The target is a winged helix DNA-binding domain-containing protein from Actinomycetes.

Target sequence: MARRMLCGMRHLKDDELVPALSAELGEELRAAAYARVDTVLGPARMLSPLGNYLIARPAARAAAHRITERTDVPLDAAMILGVTADALHVWRADPMLNRVGEHVGQVALDRITDLTVTPGRSWQQVTIVLVGGEKIEIEGRGAAHLLAAAYRESRAG

Starting binder sequence: EITLNFAKDESEREEVLDYLVDKFAKNYKKKGKTENIEEKLKLVRKSLKDILAYAAEEGEEITREQLKDMLGNMREEMGGNELLDELYALVDSD

The predicted pose of the binder on its target:
Amino acid sequence: MARRMLCGMRHLKDDELVPALSAELGEELRAAAYARVDTVLGPARMLSPLGNYLIARPAARAAAHRITERTDVPLDAAMILGVTADALHVWRADPMLNRVGEHVGQVALDRITDLTVTPGRSWQQVTIVLVGGEKIEIEGRGAAHLLAAAYRESRAG
Amino acid sequence: EITLNFAKDESEREEVLDYLVDKFAKNYKKKGKTENIEEKLKLVRKSLKDILAYAAEEGEEITREQLKDMLGNMREEMGGNELLDELYALVDSD
């Protein structure tokens, strides 16, 4: 009991992310959303609906590693992105289980020249453009479109 | 009550898997659907096994509600899927 309460957060629905993670962080998140590195399997044989997720997991981890090495932005294959007044924060997460892991890092918003979200039925394309022109293309769900609005609001201030 | 909450041990996961597949088979037969039932049950078993293995990889107990959340997230991403609807109903039922 006590150890579980000290960990704080295990399972958060999309609409619980901002209040819970703001409290954990000790500062206001203007937006937060589950996110993942896009993994497109070729014409792989599927034996079950979940098979794509299990097959794609190693590829997603490799892609996240490559992005982190290339950009020094601390991404994970599956994560939560949150925007404060001055930073983009990253938590390890499992979006399928609505499970929240540890805070892994942050990147200052002044290293980001643009953050856009293209609408989608479920997962939305998130594009982060860094100083120097490097692009990070990942996916977000739920309130991910609010990440772009939060970025613009924070940048205007 | 479904016993998914305790599927951390491989032996216990197999017991839960057997229970769920048997429950699915009984419901499927009640609907008079017996043609190709072996192929259907093989698919159902594989899918449930993958789901339980996915949860076990995280190293934590998974509750019935979390499994429903997982199936719900998959259903929303796929935009409608008969198997996922059937598995959701199976897990949601008493």

All structures and outcomes here are computational predictions, and none has been measured in an assay.

The first trial makes the change E77D in the starting design, our initial reference. Binder Glu77, in helix 3, forms a salt bridge with target Arg36, hydrogen bonds to Tyr53, rests against Tyr53 and Trp123, and reaches Arg121 through a backbone hydrogen bond. For binding, is E77D an improvement or a regression?

Prediction: Neither; it performs on par. The shorter Asp keeps the salt bridge and the Tyr53 hydrogen bond, suggesting that the acid group matters more than its reach.

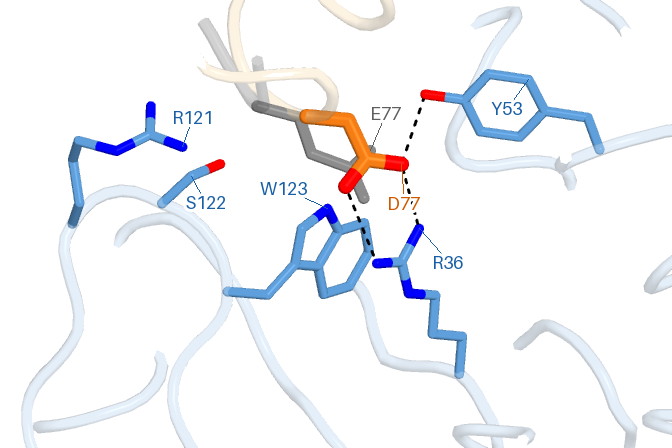
E77D beside target Arg36, Tyr53, Arg121 and Trp123, with the old side chain gray, the new one orange and target residues blue. Throughout, dashed lines are the polar contacts of just the one model drawn; only those that persist from model to model count as bonds in the text.

Binder Leu84, in helix 4, lies against target Pro49. If the L84D variant were built, would it beat the reference?

Prediction: Probably not; it would fall short. Asp makes no lasting target contact, and contacts shift around binder Tyr54. A charged group is probably a poor partner for the nonpolar proline ring.

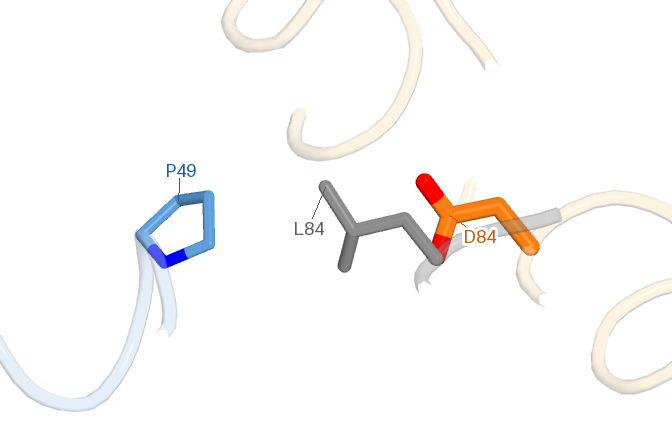
L84D with target Pro49.

Binder Leu43, in helix 2, only grazes target Leu47 and Ser48. Does L43Q damage the interface?

Prediction: No, binding likely holds. Gln loses that faint contact, which apparently contributes little.

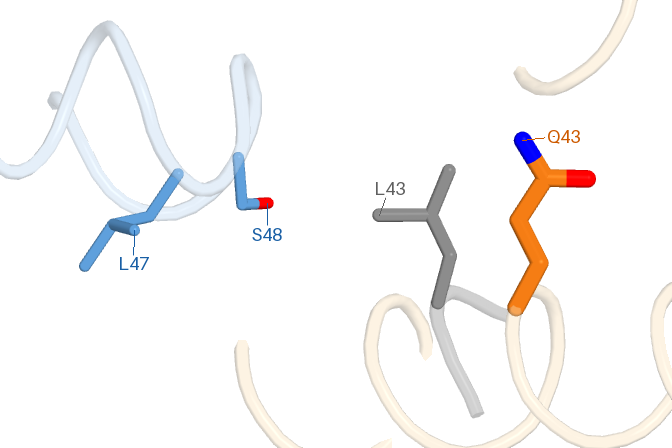
L43Q with target Leu47 and Ser48.

Binder Asp69, in helix 3, forms a salt bridge with target Lys13. Is D69E a step forward or back?

Prediction: Neither; it matches the reference. Glu keeps the bridge and adds hydrogen bonds to target His11 and Asn98. It also leans on His11 while binder Gln66 stops doing so, so gains and losses may cancel.

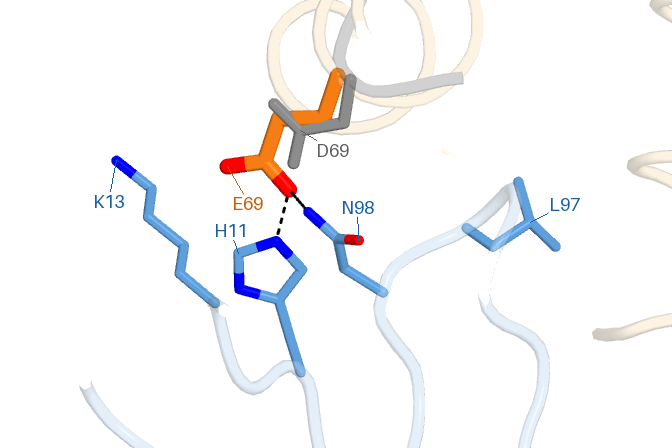
D69E with target His11, Lys13 and Asn98.

Binder Asn81 sits in a loop and brushes target Pro49. Would an N81G variant outperform the reference?

Prediction: Probably not; they would be even. Gly has no regular contact with the target, and although contacts shift elsewhere, the Asn side chain seems dispensable.

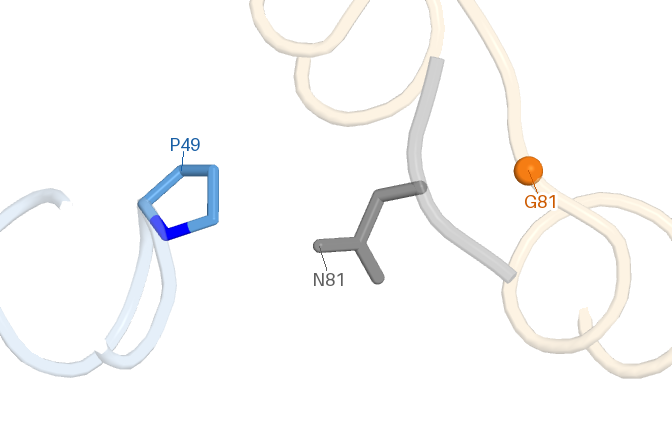
N81G with target Pro49.

Binder Glu57, in helix 2, forms salt bridges with target Arg57 and Arg61. Does E57T harm binding?

Prediction: No, it likely stays level. Thr gives up the bridges but hydrogen bonds to Arg57. Exposed charge pairs compete with water, which may explain why a neutral polar group suffices.

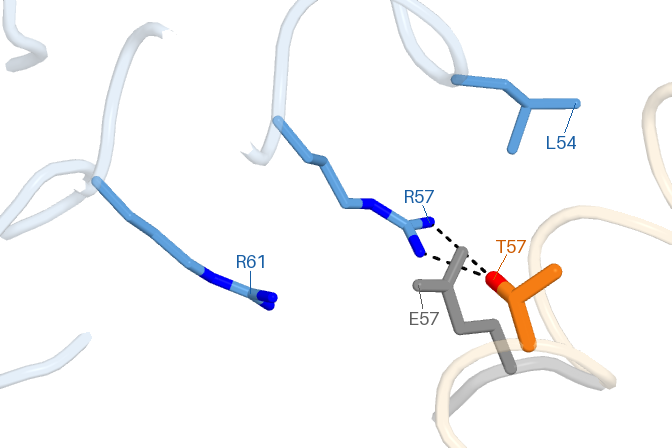
E57T with target Arg57 and Arg61.

Binder Asp50, in helix 2, hydrogen bonds to target Ser48 and sits against target Leu50 and Leu54. Does D50L improve on the reference or fall behind it?

Prediction: Neither; the two are comparable. The new Leu still meets both target leucines, and its better match to their nonpolar surface may offset the lost hydrogen bond.

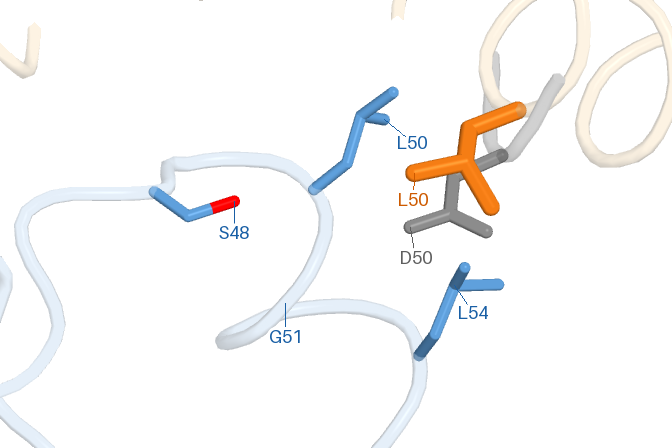
D50L with target Ser48, Leu50 and Leu54.

Binder Gln66, in helix 3, touches target His11 and hydrogen bonds to it. Supposing Q66R were made, would it bind better than the reference?

Prediction: Most likely, yes. Arg stays against His11 and hydrogen bonds to the backbone of target Leu97. Meanwhile, binder Glu60 takes up a hydrogen bond to His11, and binder Glu58 gains a salt bridge with target Arg99. The benefit may come from this wider polar network. Q66R is carried forward into the reference.

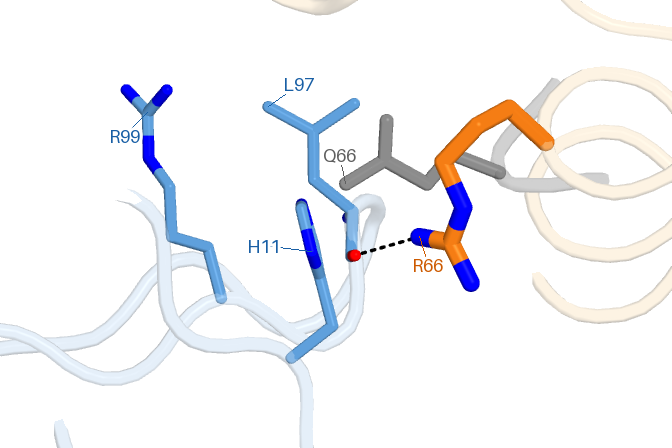
Q66R with target His11, Leu97 and Arg99.

Binder Glu60, in a loop, now hydrogen bonds to target His11, lies against His11 and Leu97, and forms a salt bridge with Arg99. Does E60D weaken the interface?

Prediction: Yes, binding likely suffers. Asp only skims His11 and Arg99. The charge is the same, but a side chain one carbon shorter apparently cannot deliver it to its partners.

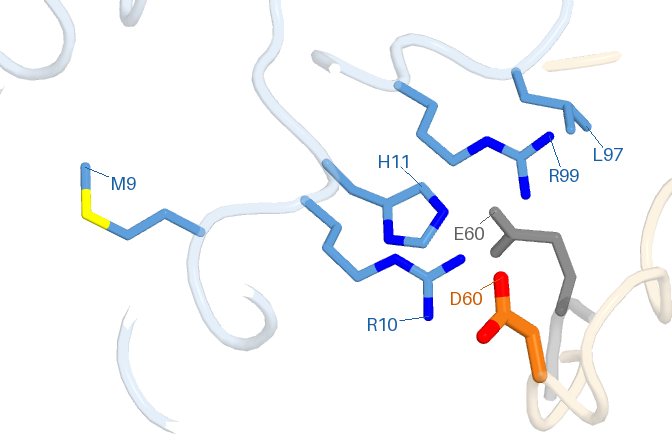
E60D with target His11, Leu97 and Arg99.

Binder Asn5, in a loop, has no stable contact with the target. Is N5D a gain or a loss for binding?

Prediction: Neither; it performs about the same. Asp makes no stable contact either, so the added charge is probably too remote to matter.

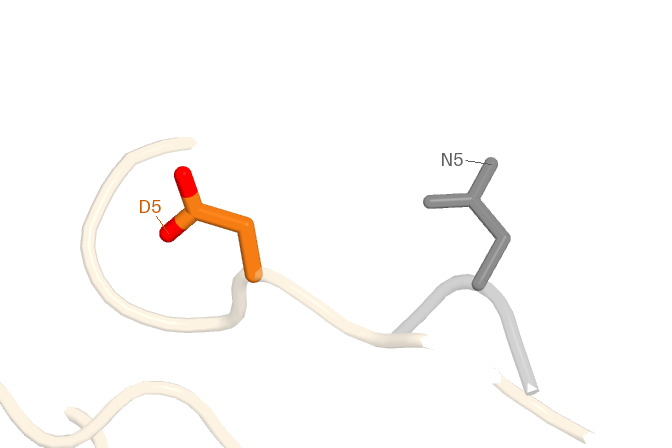
N5D, with the old binder laid onto the new pose and no target residue close enough to draw.

Binder Glu58, in helix 2, rests on target Leu97 and engages Arg99 through a salt bridge and a backbone hydrogen bond, but lies near the like charge of Asp94. Would E58K beat the reference?

Prediction: Probably not; expect a tie. Lys keeps the Leu97 contact and the backbone bond. Reversing the charge removes both an attraction and a repulsion, which plausibly balance.

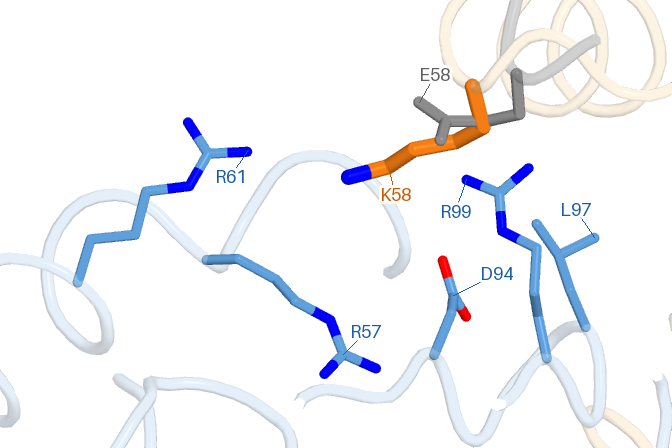
E58K with target Asp94, Leu97 and Arg99.

Binder Asn73, in helix 3, touches target Met96 and hydrogen bonds to Asn98 and to the backbone of Pro95 and Met96. Does N73L hurt binding?

Prediction: Yes, it likely does. Leu nestles against Met96, Leu97 and Asn98, but its side chain cannot hydrogen bond. Covering polar groups in this target loop without satisfying them probably costs more than the packing returns.

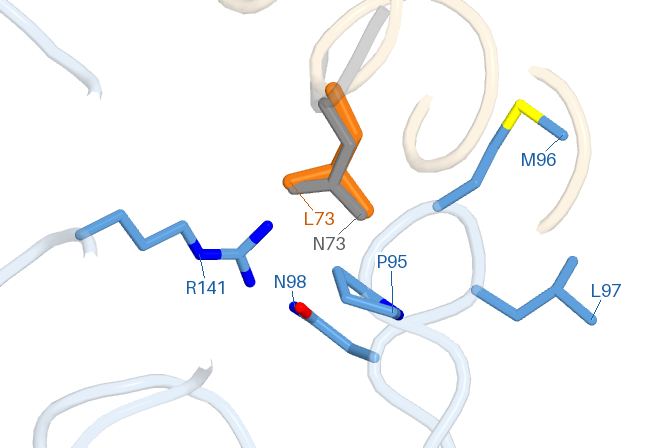
N73L with target Pro95, Met96, Leu97 and Asn98.

Binder Tyr54, in helix 2, fits against target Leu50, Tyr53, Leu54, Met96 and Leu97, and hydrogen bonds to Tyr53 and Asp94. Is Y54L an improvement or a regression?

Prediction: A large regression. Leu retains only the contacts with target Leu50, Leu54 and Met96. The site seems to need a broad ring with a polar tip, though this change cannot separate the ring's contribution from the hydroxyl's.

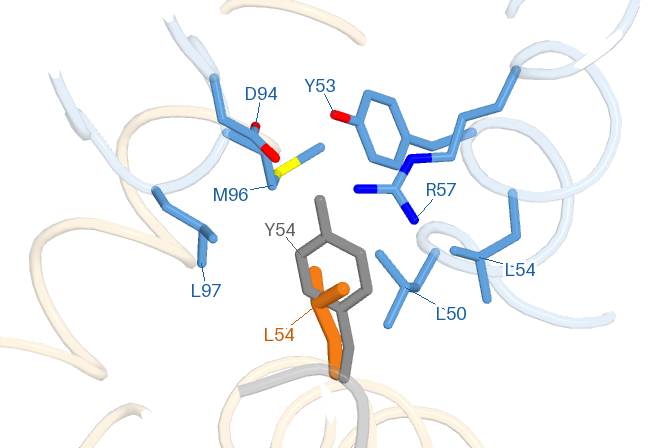
Y54L with target Leu50, Tyr53, Leu54, Asp94, Met96 and Leu97.

Binder Ala55, in helix 2, makes no consistent target contact. If A55L were built, would it surpass the reference?

Prediction: Most likely, yes, and by a wide margin. Leu itself only brushes target Leu97, too little to explain the gain. Elsewhere, binder Met70 now meets target Leu50 and Met96, and binder Tyr54 hydrogen bonds to target Arg57, while other contacts fade, including the bond from binder Arg66 to Leu97. The added bulk may help seat the binder's helices. A55L joins Q66R in the reference.

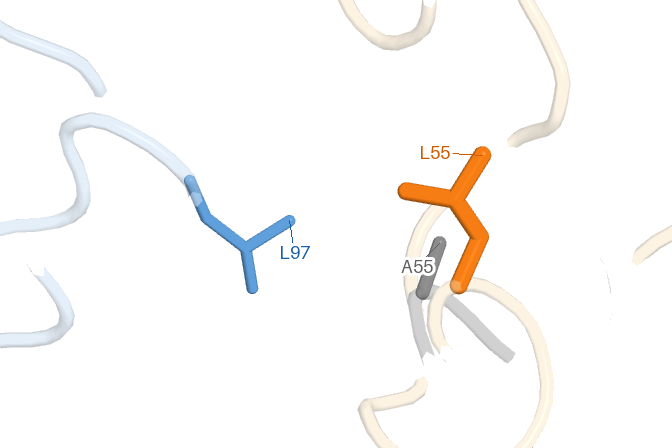
A55L with target Leu97.

In this reference, binder Glu77 has its salt bridge with target Arg36, its backbone hydrogen bond with Arg121 and its contact with Trp123. Does E77Y damage the interface?

Prediction: Yes, binding likely suffers badly. Tyr lies against target Arg36 and Leu41 but keeps none of those interactions, and binder Glu76 also loses its bond to Arg121. Since Asp was tolerated earlier, the lost charge, the added bulk or both are the probable cause.

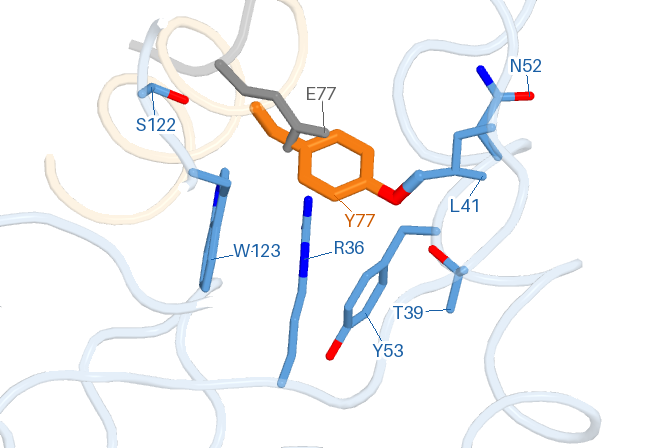
E77Y with target Arg36, Leu41 and Trp123.

Binder Met78, in helix 3, rests against target Pro49. Does M78S move binding up or down?

Prediction: Neither; it stays on par. Ser makes only glancing contact with Pro49 and Arg121, so the bulk of Met seems unnecessary here.

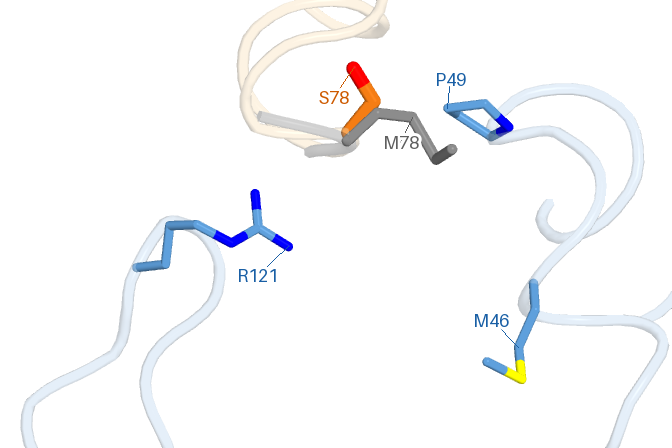
M78S with target Pro49 and Arg121.

Binder Glu76, in helix 3, forms a backbone hydrogen bond with target Arg121. Would an E76A variant do better than the reference?

Prediction: Probably not; they would be level. Ala preserves the bond, as expected for one that does not rely on the binder's side chain.

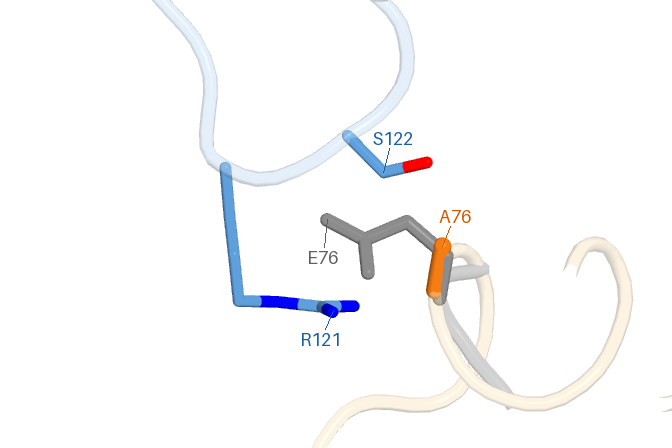
E76A with target Arg121 and Ser122.

Binder Met74, in helix 3, is tucked against target Pro49, Leu50 and Met96. Does M74D impair binding?

Prediction: Yes, likely severely. The variant cannot be placed on the target with confidence, so its contacts are unknown. Burying a charge in this nonpolar patch is a plausible cause.

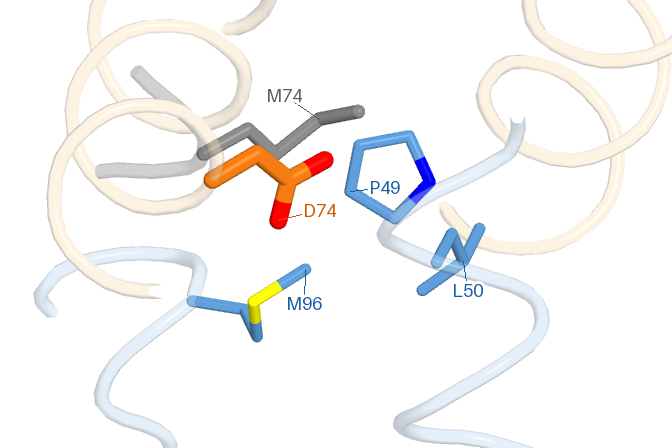
M74D with target Pro49, Leu50 and Met96.

The best design overall carries Q66R and A55L. It has a confidently modelled interface and is predicted to bind far better than the starting design.

Final binder sequence: EITLNFAKDESEREEVLDYLVDKFAKNYKKKGKTENIEEKLKLVRKSLKDILAYLAEEGEEITRERLKDMLGNMREEMGGNELLDELYALVDSD

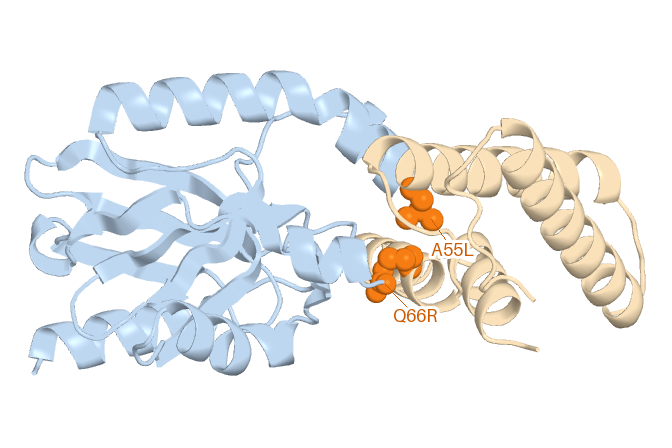
The final complex, with the target pale blue, the binder pale orange and the side chains that differ from the start shown as orange spheres.

The predictions favor a binder that covers the target's nonpolar patch of Pro49, Leu50, Leu54, Met96 and Leu97. On the binder, that means Tyr54 with its ring and hydroxyl, nonpolar Met74 and, judging from contacts alone, Met70. Leu is strongly preferred to Ala at position 55, perhaps indirectly, and to Asp at 84.

Around that patch, the predictions favor polar groups that fit their partners: binder Asn73 for the target's Pro95 and Met96 backbone, Glu60 long enough to reach target His11 and Arg99, Arg66 beside His11, and an acid at 77 facing target Arg36. Binder positions 5, 43, 50, 57, 58, 69, 76, 78 and 81 tolerate the changes tried. What the predictions disfavor is a negative charge at 74 or 84, a smaller nonpolar side chain at 54, a shorter acid at 60, a nonpolar replacement at 73 and a bulky neutral ring at 77.